# Tuning a nanobody against a bacterial aspartyl beta-hydroxylase

The target was a putative aspartyl beta-hydroxylase from bacteria: MNAAFYPLDDFPPLARLADHCALIQREVAALQAPLLDIDRTDKPHQQVHAELDEHLRQGGSYGWLKGWGAAGGNRDWTQYPLLFQDTPLAPALAALPQTLALLQTLDGIKVASLARLAPHSFLSTHRHPEIRAEGLLQMHLTLSAASEANYAYLNVAGQFHQHQAGSAVIFDGSQDHFVVNASQAPRTILYLEFNKARAGR

The starting nanobody, numbered sequentially rather than by an antibody scheme, was: EVQLLESGGGEVQPGGSLRLSCAASGFNIEFYAMSWYRQAPGKQREWVSVIRYGGKISYAESVKGRFTISRDNAKNTLYLQMSSLRAEDTAVYYCAKIESTYKFFRIYWGQGTLVTVKP

Here is the predicted structure of the unmutated complex.
């Protein structure tokens, strides 16, 4: 069986990314973006990006997508796309130029996004078999969480990681995992899916 | 002091070619991610291409197959070879150094060079 969690230091470029957490936190804290009426549930990335492109063409603003795990889109689990297959999304680059420039120094990033979990919310146990099949791993870099009474967690294969601002974890999402936020404030992470062999260089 | 000096812009007919250069001084380009960006009038600056430490290259979809990024480490110069140029490629093109070391992050920009593709 593969490990549920991997040491950050086995991936020096990602450890360096985590060292810049304060820069990312500052840009994200200044982000002003709406919740869009776009539900990413059961859609490939290319379809979601096409829907975003059409929304923008019609004069809409770039913003947060409704996540999966609830009928009609999950308003409590939202995502803000940054980069796909090492290529920045143009509106994200405009909004978060330093974060995107930093991400572009990395090689082998399939997905980068912000992911936000509302207070008193969770995403039930699930798995992503494509992670293992594609030779990927996932990373959470916690940008913000409750400053007091922080009860936000990731669990992978029965092992917990607490989401604390500035903390980072690398894990295998092909195994059973869930997230919970039992805190009074939202929890926001930088989320990555990355190629295990390329990103460790 | 880090300096980036772009050159090679100008007017060109549709389907034409241009080669942009970015002469770097104050650092060795081999050890940093080096990028090209562009900004058309009235538009936001957009990414064009990057060559990373270790030589890995990526392109924006809109230029893939038409543009080639390269560098000459001995001359400390970054290049963008542009071919099959189109009116929508008209923009000021910027060279950028992305410095990301322990607890220090900065993007260094050149002054830009104008590329005009006649309609």
């Amino acid at each position: 069986m593969n490990a549920a969690f991997y040491p950050l230091d086995d991936f020096p470029p990602l450890a360096r990314l985590a060292d810049h957490c304060a820069l990312i936190q500052r840009e994200v804290a200044a982000l002003q973006a709406p919740l869009l009426d776009i539900d990413r549930t059961d859609k490939p990335h290319q379809q979601v990006h096409a829907e975003l492109d059409e929304h923008l063409r019609q004069g809409g603003s770039y913003g947060w997508l409704k996540g999966w795990g609830a009928a009609g889109g999950n308003r409590d689990w939202t995502q803000y796309p940054l980069l796909f297959q090492d290529t920045p999304l143009a509106p994200a680059l405009a909004a978060l130029p330093q974060t995107l420039a930093l991400l572009q120094t990395l090689d082998g990033i399939k997905v980068a996004s912000l992911a936000r979990l509302a207070p008193h919310s969770f995403l039930s146990t699930h798995r992503h078999p494509e992670i293992r099949a594609e030779g990927l791993l996932q990373m959470h870099l916690t940008l913000s969480a409750a400053s007091e009474a922080n009860y936000a967690y990731l669990n992978v294969a029965g092992q917990f990681h607490q989401h604390q601002a500035g903390s980072a974890v690398i894990f295998d999402g092909s195994q059973d995992h869930f997230v919970v936020n039992a805190s009074q404030a939202p929890r926001t992470i930088l989320y990555l899916e990355f190629n295990k062999a390329r990103a460790g260089r | 002091e880090v300096q980036l000096l772009e050159s090679g812009g100008g007017e060109v007919q549709p389907g034409g070619s241009l080669r942009l250069s970015c002469a770097a001084s104050g650092f060795n380009i081999e050890f940093y991610a080096m990028s090209w960006y562009r900004q058309a009038p009235g538009k936001q600056r957009e990414w064009v291409s990057v060559i990373r430490y270790g030589g890995k290259i990526s392109y924006a979809e809109s230029v893939k197959g038409r543009f080639t990024i390269s560098r000459d480490n001995a001359k400390n110069t970054l290049y963008l070879q542009m071919s099959s140029l189109r009116a929508e490629d008209t923009a000021v093109y910027y060279c950028a150094k992305i410095e990301s070391t322990y607890k220090f992050f900065r993007i260094y920009w050149g002054q830009g060079t104008l590329v005009t593709v006649k309609p």

All structures here were modeled, so every effect on binding is a prediction rather than a measurement.

## CDR2 and CDR3

Round 1 combined S58->K/Y102->R. In the nanobody's CDR2, S58 only grazed target D86, while Y102 in CDR3 rested against target D19. The pair was predicted to diminish binding sharply. The model found no reliable bound arrangement, and neither mutation could be blamed individually.

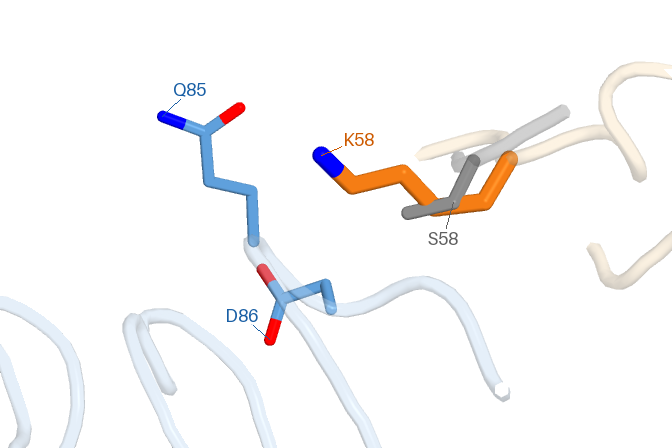
S58->K near target Q85 and D86, with the old side chain in gray, the new one in orange and target residues in blue. In every panel, a dashed line is a polar contact in that particular model; the description keeps to bonds found in a majority of the models.

Round 2 tried R52->M in CDR2. The arginine hydrogen-bonded to the backbone of target Q104 and L106, lay against T105, L106 and D107, and formed a salt bridge with D107. The variant was expected to be a much weaker binder. Its placement was uncertain, plausibly because methionine offers neither arginine's hydrogen-bond donors nor its charge.

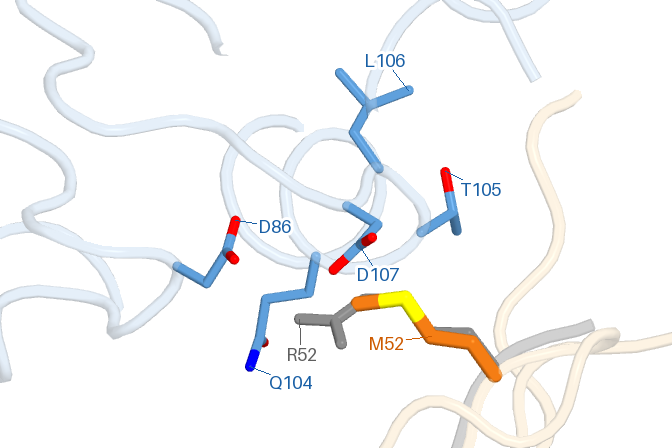
R52->M overlaid on the earlier pose, beside target D86 and Q104 through D107.

In round 3, F105->W changed a CDR3 residue nestled among target L23, Q98, A101 and L102. By the model, this nanobody was far less likely to bind. No dependable pose emerged, and the larger indole may not have fitted between these helical residues.

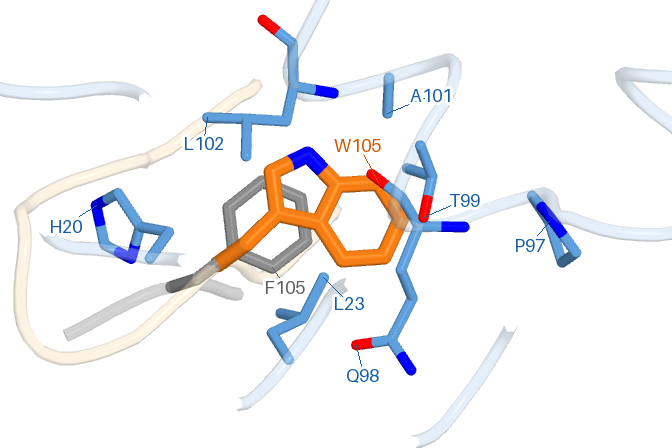
F105->W overlaid on the earlier pose, among target residues including L23, Q98, A101 and L102.

Round 4 tested R52->N, again replacing the arginine that reached target Q104 through D107. The mutation was predicted to be strongly deleterious, and the complex was poorly defined. Asparagine can donate hydrogen bonds, but it was probably too short to span this stretch.

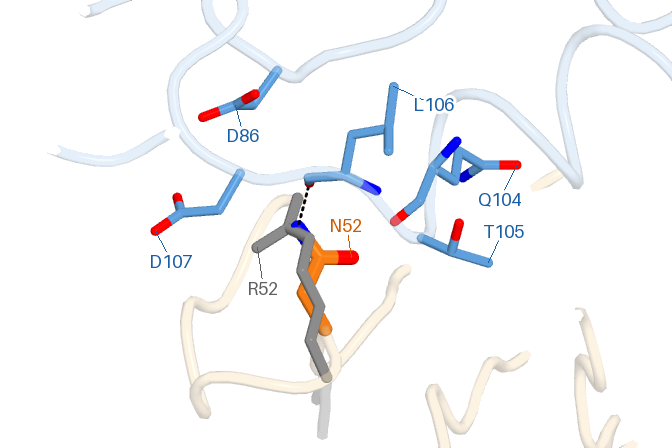
R52->N beside target D86 and Q104 through D107.

## CDR3 and the target helices

Round 5 paired S100->R/F104->W. The binder's S100 hydrogen-bonded to target H20, which its F104 only brushed. Predicted binding fell steeply, with no trustworthy pose. Two larger side chains could have crowded the loop, although their effects could not be separated.

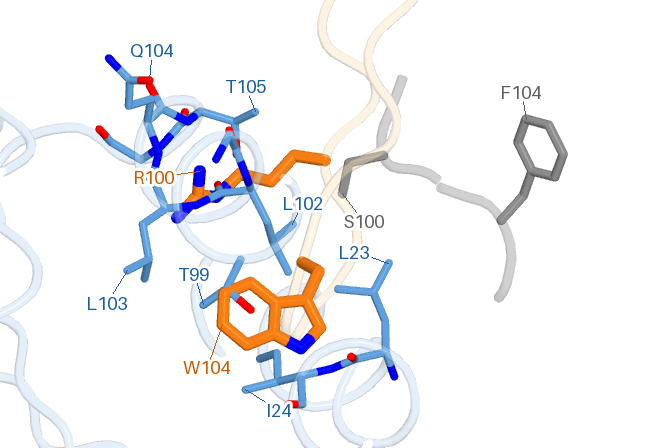
S100->R/F104->W overlaid on the earlier pose, near target residues including L23, I24, L102 and T105.

Round 6 made S100->L alone, exchanging the hydroxyl that bonded to target H20 for a hydrophobic side chain. The result was expected to be a far weaker binder. The model could not settle on a pose, perhaps because leucine needed more room than the site allowed.

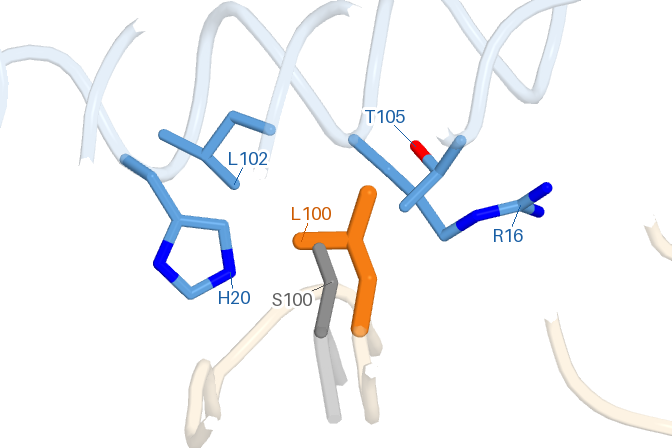
S100->L among target R16, H20, L102 and T105.

Round 7 replaced the same partner of target H20 through S100->V. This was predicted to boost binding, and the variant replaced the starting design as the current lead. Valine sat against target L102 and T105, suggesting that a compact hydrophobic group filled a space too tight for leucine. Elsewhere, binder W47 reached target L93, and binder R52 gained a hydrogen bond to the backbone of target D86 while losing its salt bridge with D107.

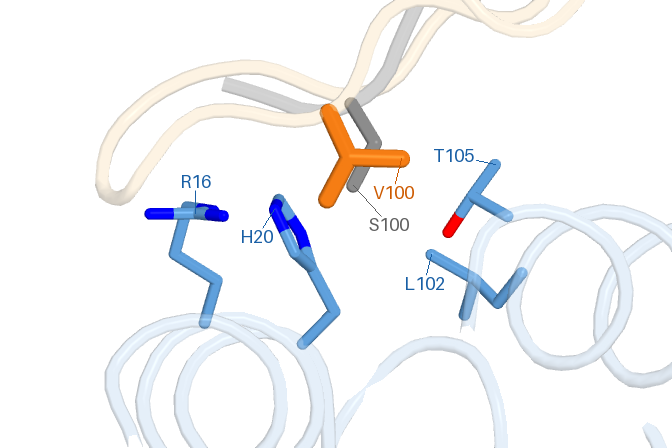
S100->V among target R16, H20, L102 and T105.

Round 8 added Y102->W/F105->I to the current lead. Binder Y102 touched target D19, and F105 contacted target H20, L23, Q98, A101 and L102. The combination was predicted to be roughly neutral and was not kept. The tryptophan only skimmed target H20 and L23, while the isoleucine retained L23, Q98 and L102. An aliphatic side chain could apparently serve this hydrophobic patch, at least in this pairing.

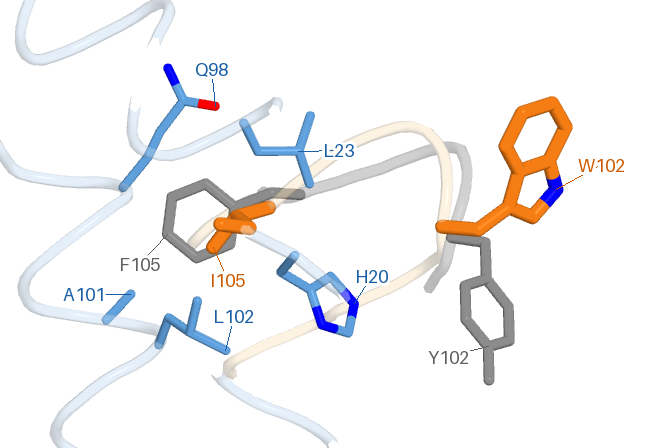
Y102->W/F105->I near target H20, L23, Q98, A101 and L102, with the old binder overlaid on the new pose.

## CDR2 and the target loops

Round 9 introduced K56->G. This CDR2 lysine leaned on target D107 but also lay close to the positively charged target R198. The mutation was predicted to be strongly beneficial and joined V100 in the current lead. Glycine hardly touched D107, so the gain probably came from removing charge repulsion, with extra backbone freedom another possible contributor.

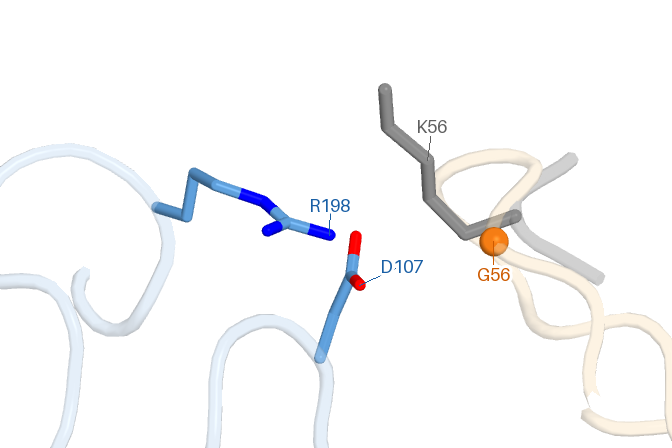
K56->G beside target D107 and R198.

Round 10 tried S58->R. In the current lead, this serine hydrogen-bonded to the backbone of target D86. The model rated the variant much less likely to bind and gave it no reliable placement. A long, charged side chain may have been hard to accommodate where serine approached the target backbone so closely.

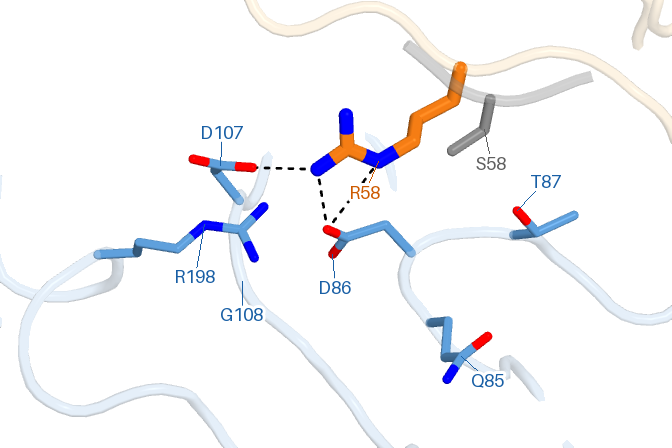
S58->R near target Q85 through T87, D107, G108 and R198.

Round 11 combined R52->S/S58->N. Both original residues hydrogen-bonded to the backbone of target D86, and the arginine also bonded to that of Q104 and L106. Together the mutations were predicted to diminish binding greatly. Asparagine kept the D86 bond and added one to target T87, but the new serine merely touched target T105. Binder Y53 gained a backbone bond to T105, while framework Y37 lost its bond to target Q104. Losing the arginine's network was a plausible cause, though neither mutation was tested alone.

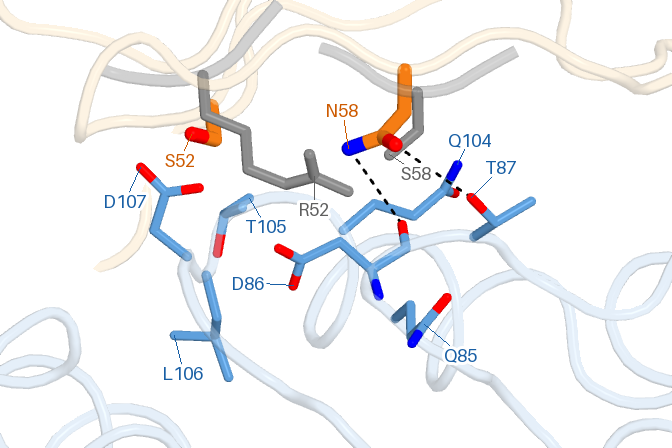
R52->S/S58->N beside target Q85 through T87 and Q104 through D107.

In round 12, S58->E replaced the serine bonded to the backbone of target D86. This variant was expected to be a much weaker binder. Glutamate hydrogen-bonded to target T87 but placed its negative charge next to D86, a likely source of repulsion. The pose shifted, separating binder Y37 from its bond with target Q104, W47 from target T87, and F105 from target A101.

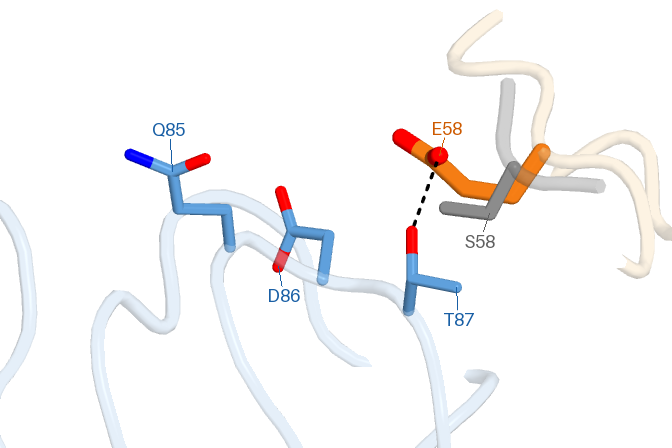
S58->E beside target Q85, D86 and T87.

## Across the loops and helices

Round 13 tested R52->F/V100->S. The arginine held the target backbone at D86, Q104 and L106, and the valine lay against target L102 and T105. The pair was predicted to be highly deleterious, leaving no credible pose. Both mutations may have contributed, since phenylalanine's ring cannot donate those hydrogen bonds and serine reversed the change from round 7.

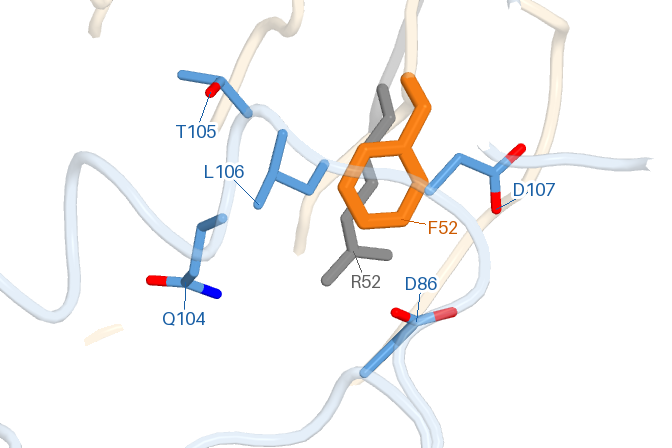
R52->F beside target D86 and Q104 through D107.

Round 14 put two charges into CDR3 with V100->D/Y102->K, where valine had contacted target L102 and T105 and tyrosine had met target D19. By the model, binding became far less likely. Aspartate hydrogen-bonded to T105 and lysine still touched D19, but binder Y37 lost its bond to target Q104. Burying a carboxylate near a leucine could have been costly, although the lysine's share remained unknown.

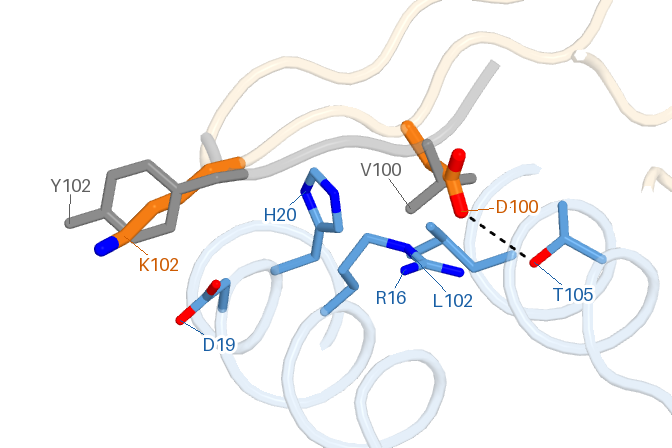
V100->D/Y102->K near target R16, D19, H20, L102 and T105.

Round 15 paired S58->L/I107->F. The serine bonded to the backbone of target D86, and the CDR3 isoleucine rested on target A101. The outcome was a much weaker predicted binder with no well-defined pose. Added bulk at either site, or the loss of the serine hydroxyl, might have been responsible.

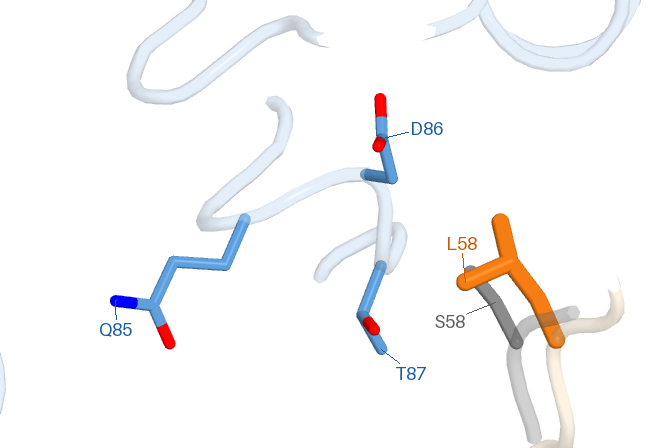
S58->L beside target Q85, D86 and T87.

Round 16 made the single mutation R52->H, at the arginine that linked the backbone of target D86, Q104 and L106. It was predicted to diminish binding substantially. Histidine preserved the bonds to Q104 and L106 and the contact with target D107, but no longer reached D86. This suggested that arginine's value lay partly in its length, which let it bridge two separate stretches of the target.

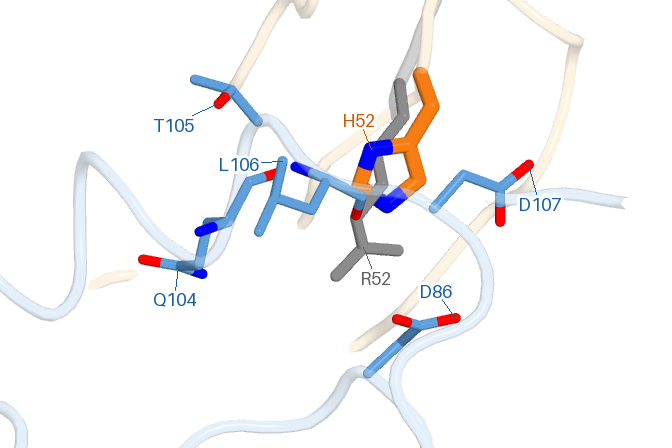
R52->H beside target D86 and Q104 through D107.

Round 17 combined Y53->K/T101->S. In CDR2, Y53 had no consistent contact with the target, while T101 in CDR3 hydrogen-bonded through its backbone to target H20. The pair was predicted to be beneficial, and both mutations entered the current lead. Lysine likewise found no lasting partner, and serine kept the backbone bond. Binder I98 gained contact with target Q104 as W47 lost it, and binder V100 no longer touched target T105. These small rearrangements did not explain the gain.

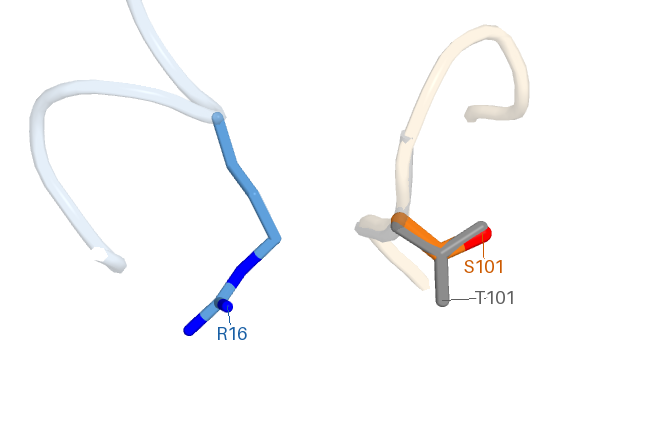
T101->S near target R16.

Round 18 tried R52->K/F104->L. The arginine still bonded to the backbone of target D86, Q104 and L106, and the backbone of binder F104 bonded to target H20. The variant was expected to be a weaker binder and was set aside. Lysine formed a salt bridge with D86 but kept only the L106 backbone bond. Leucine made just a glancing contact with H20, and neighboring binder K103 lost its backbone bond to target D19. The new salt bridge apparently did not offset the hydrogen bonds lost across both loops.

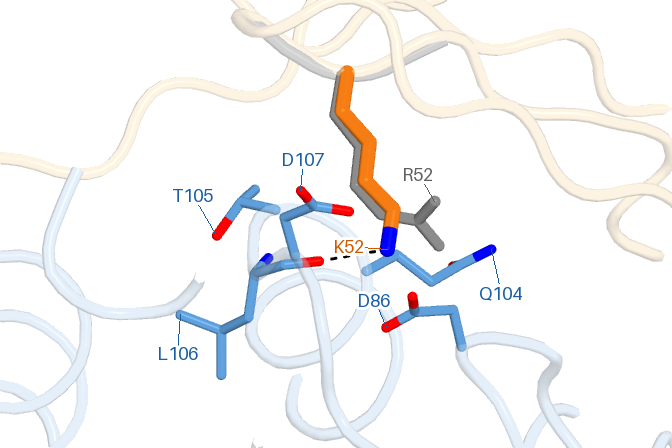
R52->K beside target D86 and Q104 through D107.

## The whole interface

The best design overall came from round 17 and carried Y53->K/K56->G/S100->V/T101->S. It was expected to be a much stronger binder than the starting nanobody, and its interface was modeled with confidence.

Its sequence was: EVQLLESGGGEVQPGGSLRLSCAASGFNIEFYAMSWYRQAPGKQREWVSVIRKGGGISYAESVKGRFTISRDNAKNTLYLQMSSLRAEDTAVYYCAKIEVSYKFFRIYWGQGTLVTVKP

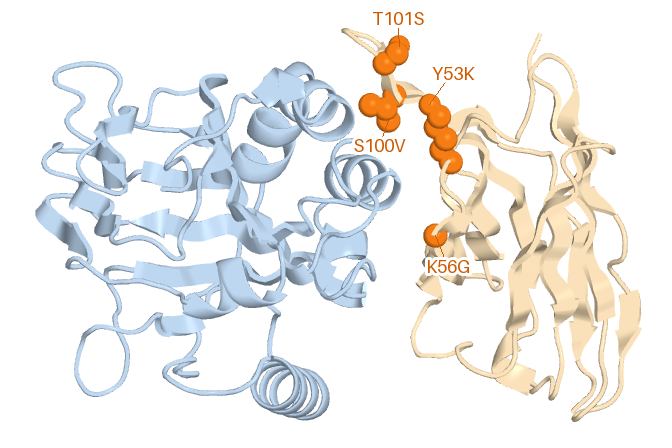
The final complex, with the target in pale blue, the binder in pale orange and side chains that differ from the start as orange spheres.

In CDR2, the predictions favored arginine at position 52, long enough to hydrogen-bond to the target backbone at D86, Q104 and L106. They also favored a small serine at 58, against the backbone of target D86. Every variant that replaced either residue fared worse. At 56, glycine was preferred to lysine, which argued against placing a positive charge near target R198.

In CDR3, the predictions favored hydrophobic side chains of closely matched size: valine at 100 against target L102, and phenylalanine at 105 on the patch around target L23, A101 and L102. Isoleucine at 105 was tolerated in one pairing. The loop's backbone at 101, 103 and 104 supplied hydrogen bonds to target H20 and D19. Framework Y37 bonded to target Q104 and W47 covered target T87, P88 and L93, although neither was varied.

The changes to avoid, by the model, were extra bulk (leucine at binder position 100 or tryptophan at 105), a charge of either sign at 58, and any trade of the backbone hydrogen bonds at 52 for a shorter or less polar side chain.